# Editing a minibinder against a Roseibium thermonuclease

The binder covers a stretch of β-strands and the neighboring loops and helix on the thermonuclease from Roseibium sp. TrichSKD4. The strands present a tyrosine among small hydroxyl-bearing and charged side chains, while the adjoining surface is rich in arginine.

Target sequence: MYEYKAHVTSVYDADTITADIDLGFKAALKGVKLRLYSIDAPEMRGQEKEQGRISRDWLRERILGKDVFVRTYKDQTGKYGRWLAEIYPLDDQRQSYNAMLVAEGLAKPAFYT

Starting binder, 63 residues with three helices: MTEQELINAMMKRLFDYADDRLEEARLNGEDPTEPEAVSAEFWRIIDDGSDDEIVAMYERLFG

In silico complex, binder last:
């Protein structure tokens, strides 16, 4: 498991984002697709669409265009090529945004990640 | 695969494609106008469009 500073460039929904990962040594991975580990956001279409937008906007307001800390699970590439990650405020790593989303009722815990 | 699951997969592929186009233009120092238009089309469809528009965009780009 590794920790990185990252710059969030896009938020699709409350569990799917894109970020530029700072590797140190003047190296970065740009446009990395991340899946928020252990949670499941409401769908962006269908019956859950309105809740999906609420959850997305909550997360966007807090992370889009900002820096976060990212903890990755390196041996889980994800079926769809996404890194599995927990993301944290830079100034407070006691609780992840993953955990905050669940605590706010904006996402559900997921059994598989 | 349910119809909703298929639509969700299409949306995520479109999202990734639009992001990849923007990142490629930025890294190569290219004019971002077309990638920005693709991204704007995607987000308009997500926010205000129909599932049929999602399928149409997907088929136009990947079909």
């Amino acid at each position: 498991m590794y920790e990185y500073k990252a710059h969030v460039t896009s938020v699709y929904d409350a569990d799917t984002i894109t970020a530029d990962i700072d590797l140190g040594f003047k190296a970065a991975l740009k446009g990395v697709k991340l899946r928020l580990y252990s949670i499941d956001a409401p769908e962006m279409r269908g019956q859950e669409k309105e809740q999906g937008r609420i959850s997305r906007d909550w997360l966007r307001e807090r992370i889009l265009g900002k820096d976060v800390f990212v903890r990755t699970y390196k041996d889980q590439t994800g079926k769809y090529g996404r890194w599995l990650a927990e993301i944290y405020p830079l100034d407070d790593q006691r609780q992840s945004y993953n955990a905050m989303l669940v605590a706010e009722g904006l996402a559900k815990p997921a059994f598989y990640t | 695969m349910t119809e909703q699951e298929l639509i969700n997969a299409m949306m995520k592929r479109l999202f990734d494609y639009a992001d990849d186009r923007l990142e490629e233009a930025r890294l190569n120092g290219e004019d971002p106008t077309e990638p920005e238009a693709v991204s704007a089309e995607f987000w308009r469809i997500i926010d205000d469009g129909s599932d049929d528009e999602i399928v149409a965009m997907y088929e136009r780009l990947f079909g």

All structures and outcomes here are computed predictions; no binding has been measured.

## 1. W43→F and I46→L

The modeled complex suggests that W43→F with I46→L leaves binding about unchanged from the starting design, the first baseline. The smaller F43 gives up packing against target Y12 and only grazes R60. L46 gains packing on target Y12 and M44, and its backbone hydrogen bond moves from R53 to R45. Losses and gains may cancel; neither edit is kept.

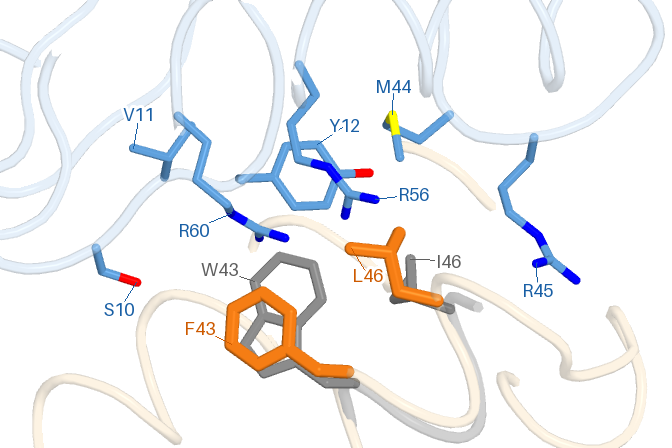
W43→F and I46→L, with old side chains in gray, new ones in orange, and target residues, including Y12, M44, R45 and R60, in blue. Each close-up shows one of several predicted models, with close polar atoms joined by dashes; the text follows the consensus of the predictions, so the two can differ.

## 2. K12→W and F15→L

Should K12→W and F15→L be adopted, the target is predicted to be held more weakly. Both original residues rest against target Y12, and F15 also meets target S10. The design has no reliable placement, so the two edits' effects cannot be traced. The baseline stands.

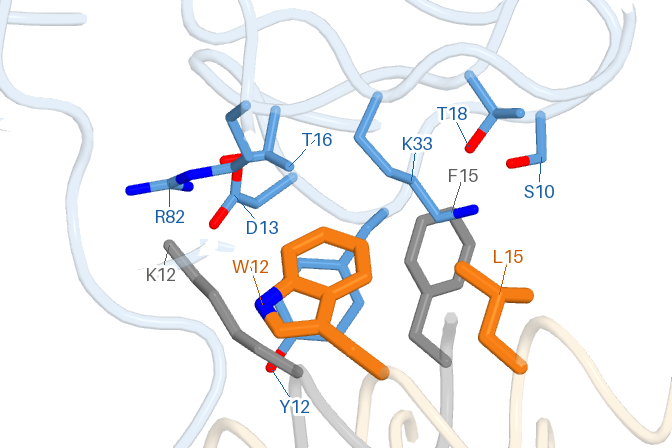
K12→W and F15→L near target S10, Y12 and K33.

## 3. M11→Q

Against the baseline, M11→Q likely loses heavily on predicted binding. Methionine in the binder's first helix lies against target Y12, M44 and R45. Glutamine has similar reach with a polar tip, but its placement is too uncertain to explain the loss. The edit is dropped.

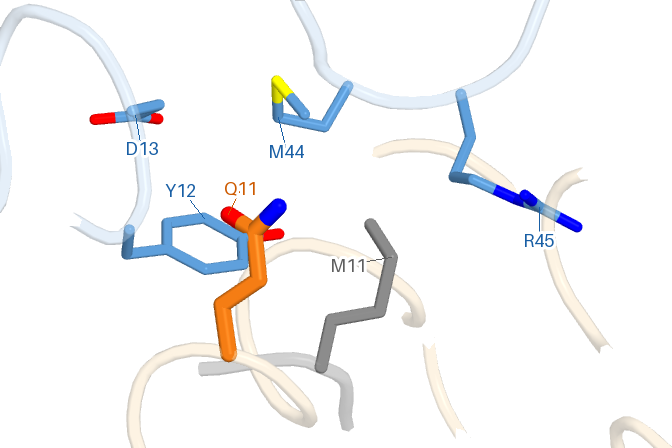
M11→Q, laid onto the earlier design's pose, with target Y12, M44 and R45.

## 4. D20→Y

The modeled complex suggests that binder D20→Y loosens binding relative to the baseline. The aspartate forms a salt bridge with target K33, which neutral tyrosine cannot replace. That may account for the loss, though no dependable pose confirms it. Aspartate stays.

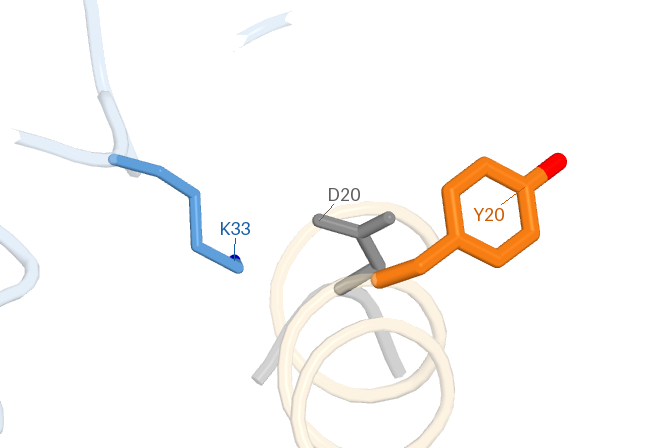
Binder D20→Y beside target K33.

## 5. M11→Q and E23→D

With M11→Q and E23→D, the target is expected to be held far more weakly. In the baseline, M11 touches target Y12, M44 and R45, while E23 lies against target K30 and near the like-charged target D20. Aspartate shortens that side chain but retains its charge. The pose is unresolved, leaving the cause open, and both edits are discarded.

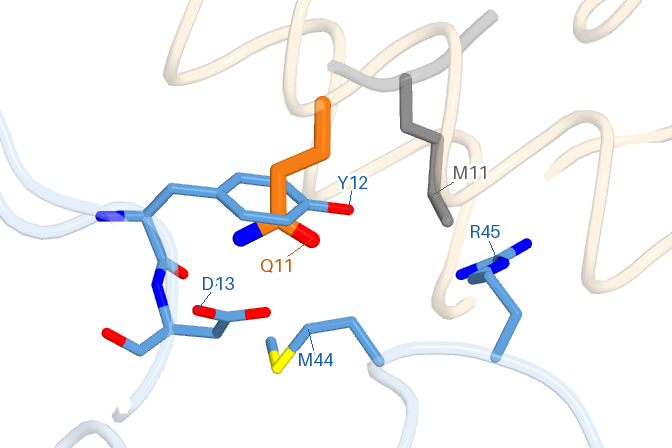
M11→Q, overlaid on the earlier design's pose, near target Y12, M44 and R45.

## 6. E23→T and I46→A

Against the baseline, E23→T with I46→A likely wins on predicted binding by a wide margin. T23 still packs against target K30 but no longer puts a negative charge beside target D20, plausibly relieving repulsion. In the second helix, A46 bonds through its backbone to target R45 instead of R53. Either edit could drive the gain, and both enter the new baseline.

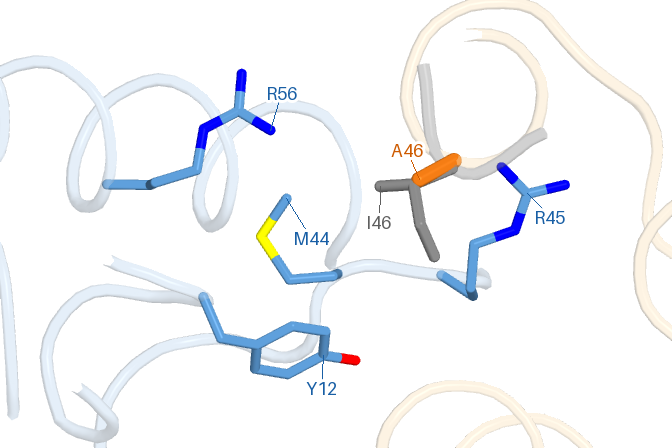
I46→A with target Y12, M44, R45 and R56.

## 7. F42→W

The modeled complex suggests that F42→W greatly loosens binding. Tryptophan touches target Y12 as phenylalanine does, but binder M11 and W43 both lose contact with that tyrosine. The larger ring probably disturbs their shared packing, and F42 is retained.

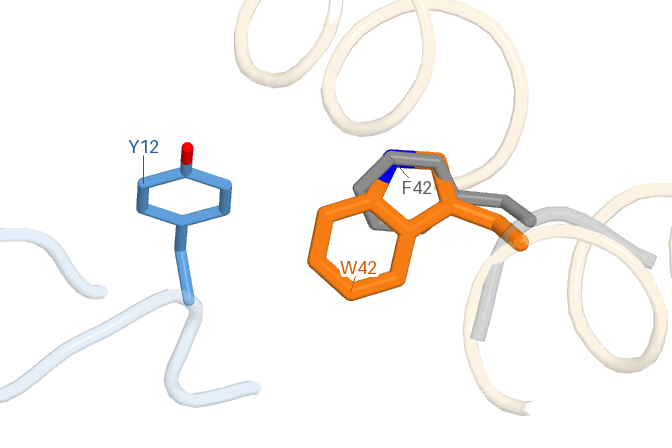
F42→W against target Y12.

## 8. D19→I and R26→S

Should D19→I and R26→S be adopted, the predicted hold is much weaker. Isoleucine packs against target T18 and K33 but cannot make aspartate's hydrogen bonds to S10 and T18. Serine gives up the salt bridge to target D20. Either polar loss could matter; neither edit is kept.

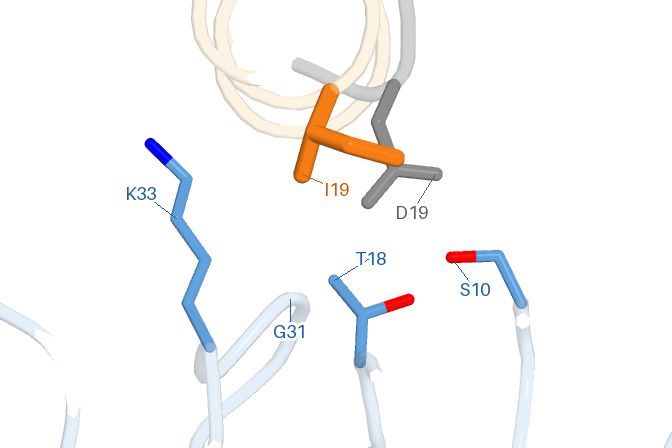
D19→I among target S10, T18 and K33.

## 9. R26→H and F42→W

Against the baseline, R26→H with F42→W likely loses badly on modeled binding. R26 pairs with target D20 and F42 meets target Y12, but their replacements cannot be placed reliably. F42→W is already costly alone, so histidine's share is unknown. The baseline is unchanged.

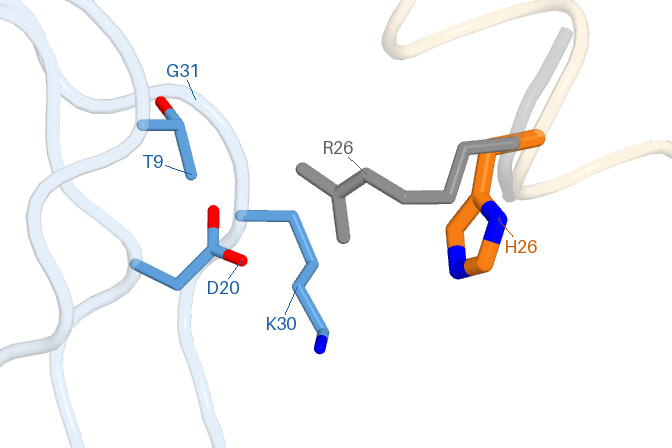
R26→H near target D20 and K30.

## 10. D19→E and T23→S

The modeled complex suggests that D19→E with T23→S sharply loosens binding. The longer E19 keeps a hydrogen bond to target T18 but loses its packing there and its bond to S10. S23, lacking threonine's methyl, leaves target K30 and only brushes G31. Side-chain shape appears to matter even when polarity is conserved. Both edits are dropped.

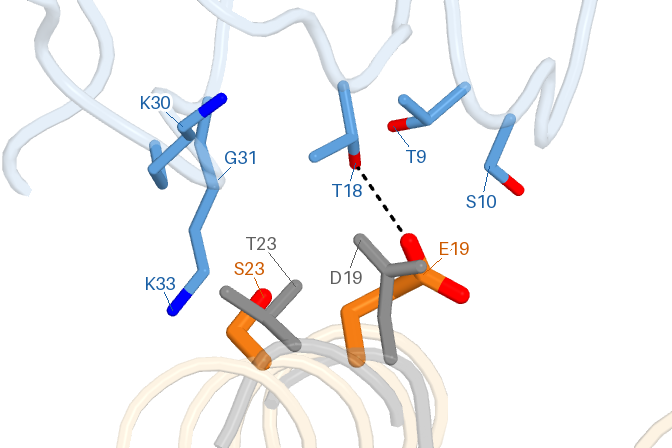
D19→E and T23→S with target S10, T18, K30 and G31.

## 11. G49→E

If G49→E is adopted, the target is predicted to be held far more weakly. This loop glycine makes a backbone hydrogen bond to target R45, which glutamate exchanges for a salt bridge to target K49. Binder I54 also leaves R45, and binder D47 switches its salt bridge from target R56 to R53. Glycine may permit a loop shape worth more than the new charge pair, and it stays.

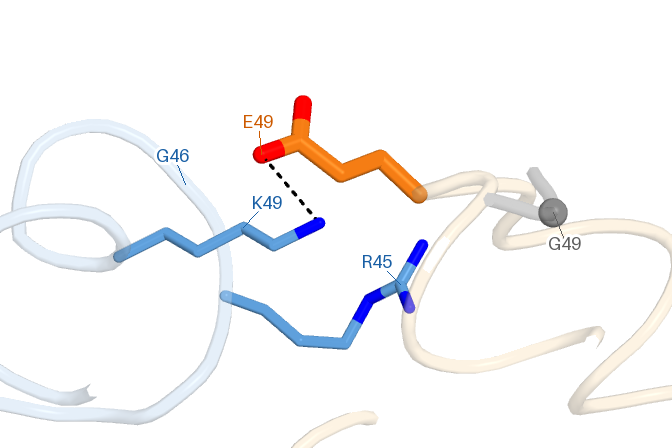
G49→E, with the old binder laid onto the new pose, beside target R45, G46 and K49.

## 12. A46→G

Against the baseline, A46→G likely suffers a large loss in predicted binding. Alanine's backbone bonds to target R45, while the glycine design has no trustworthy pose. Glycine may destabilize the second helix, although contacts cannot establish this. Alanine remains.

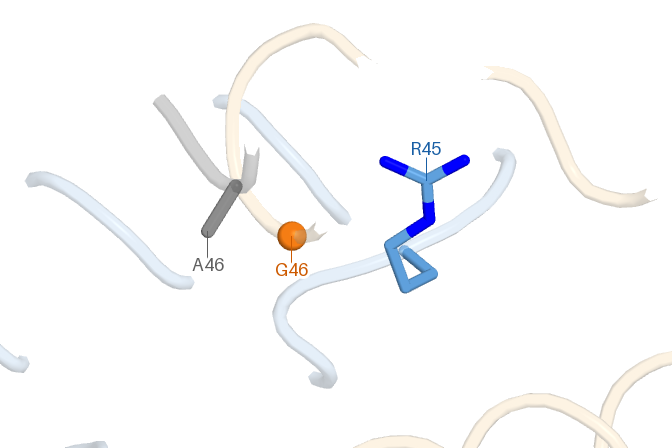
A46→G next to target R45.

## 13. R26→K and D51→A

The modeled complex suggests that R26→K with D51→A loosens binding severely. Lysine keeps the charge yet scarcely reaches target D20, and alanine in the third helix cannot pair with target R45. Binder I7 and I45 also lose their R45 contacts. The broken salt bridges are plausible causes, but their effects cannot be separated. Neither edit is carried forward.

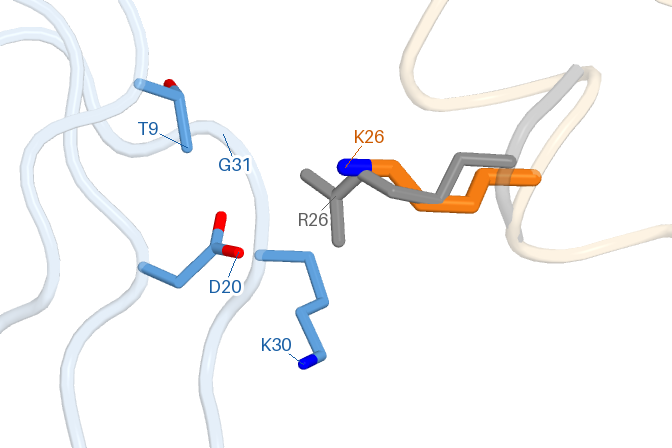
R26→K facing target D20 and K30.

## 14. M11→Q

Should M11→Q be adopted on the current baseline, the target is predicted to be held more tightly. Glutamine preserves methionine's packing on target Y12 and R45 and adds hydrogen bonds to both, while binder K12 gains one to target T16. The same edit loses heavily in design 3, so its benefit appears to depend on T23, A46 or both. Q11 joins the baseline.

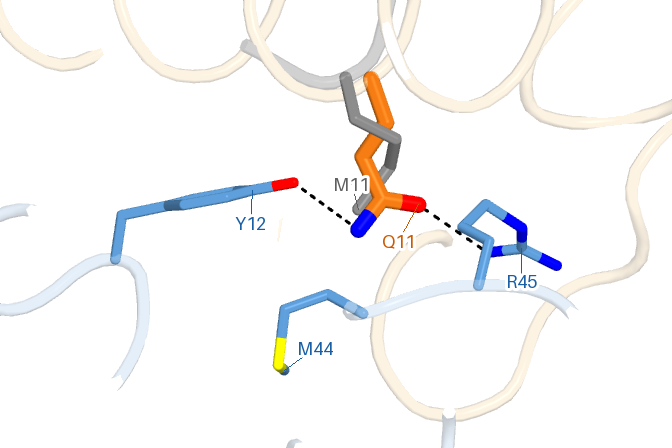
M11→Q with target Y12, M44 and R45.

## 15. Q11→L and D19→E

Against the baseline, Q11→L with D19→E likely ties on predicted binding. Leucine retains only packing on target Y12, and E19 bonds to target T18 but loses the K33 salt bridge. New contacts from binder I7 and N8 to target R45 may compensate. The baseline stands.

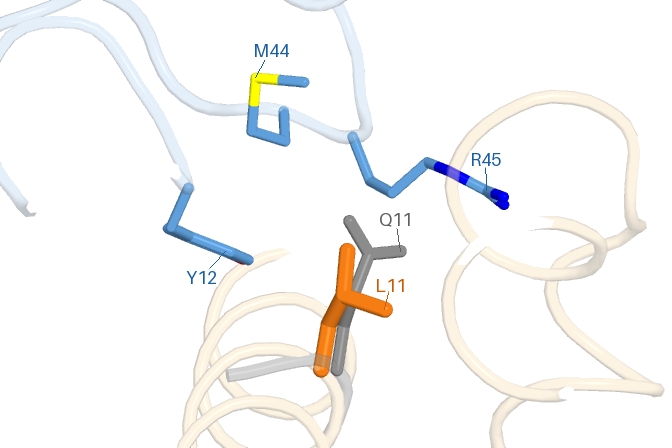
Q11→L with target Y12, M44 and R45.

## 16. F15→Y and A18→T

The modeled complex suggests that F15→Y with A18→T tightens binding. Tyrosine keeps a ring against target Y12, adds packing on K33 and hydrogen-bonds to target S10 and T18. Binder position 18 makes no persistent target contact before or after. The added tyrosine hydroxyl suits the polar strands, but neither edit is tested alone. Both are carried forward.

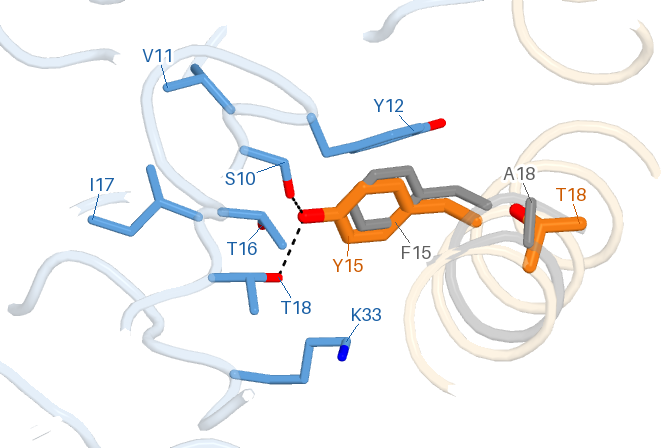
Binder F15→Y and A18→T with target S10, Y12, T18 and K33.

## 17. L27→Q and D47→H

With L27→Q and D47→H, the target is expected to be held more weakly. Q27 preserves packing on target K30. H47 keeps backbone bonds to target K49 and R53 but loses the R56 salt bridge. Binder D19 also loses its hydrogen bond to target T18, and binder R26 its pairing with target D20. These polar losses may explain the decline; both edits are dropped.

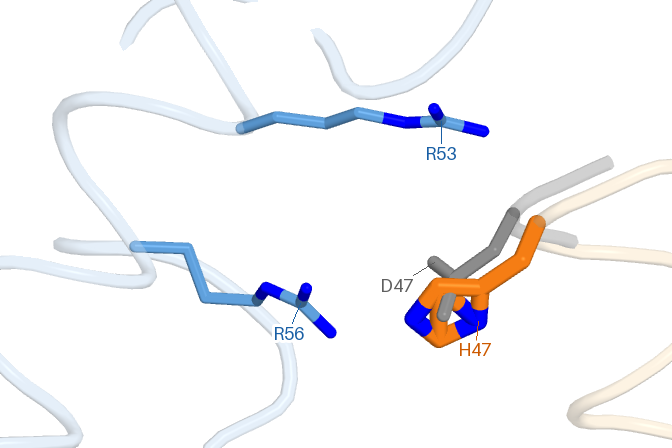
D47→H beside target R53 and R56.

## What the target wants from a binder

Design 16 is the best overall, with much stronger predicted binding than the start. It carries M11→Q, F15→Y, A18→T, E23→T and I46→A.

Final sequence: MTEQELINAMQKRLYDYTDDRLTEARLNGEDPTEPEAVSAEFWRIADDGSDDEIVAMYERLFG

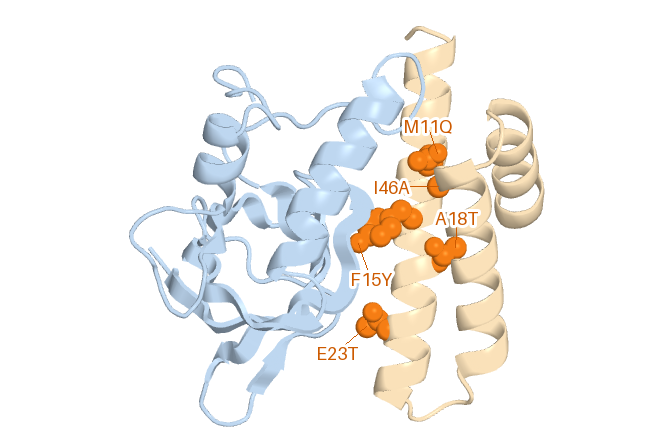
The final complex, with the target pale blue, the binder pale orange and side chains that differ from the start as orange spheres.

The predictions favor surrounding target Y12 with binder Q11, K12, Y15, F42 and W43. Positions 11 and 15 do best in designs where they combine packing with hydrogen bonding, though glutamine helps only with the changes of design 6 in place. Around target R45, the favored binder has a small A46, a loop G49 and an acidic D51.

Elsewhere, the predictions favor matched charges: binder D19 and D20 with target K33, binder R26 with target D20, and binder D47 with target R56. Neutral threonine suits binder position 23, where glutamate faces a like charge. Several of these preferences rest on paired edits.

The clearest things to avoid in the binder, each predicted to hurt alone, are tyrosine at 20, tryptophan at 42, glycine at 46 and glutamate at 49.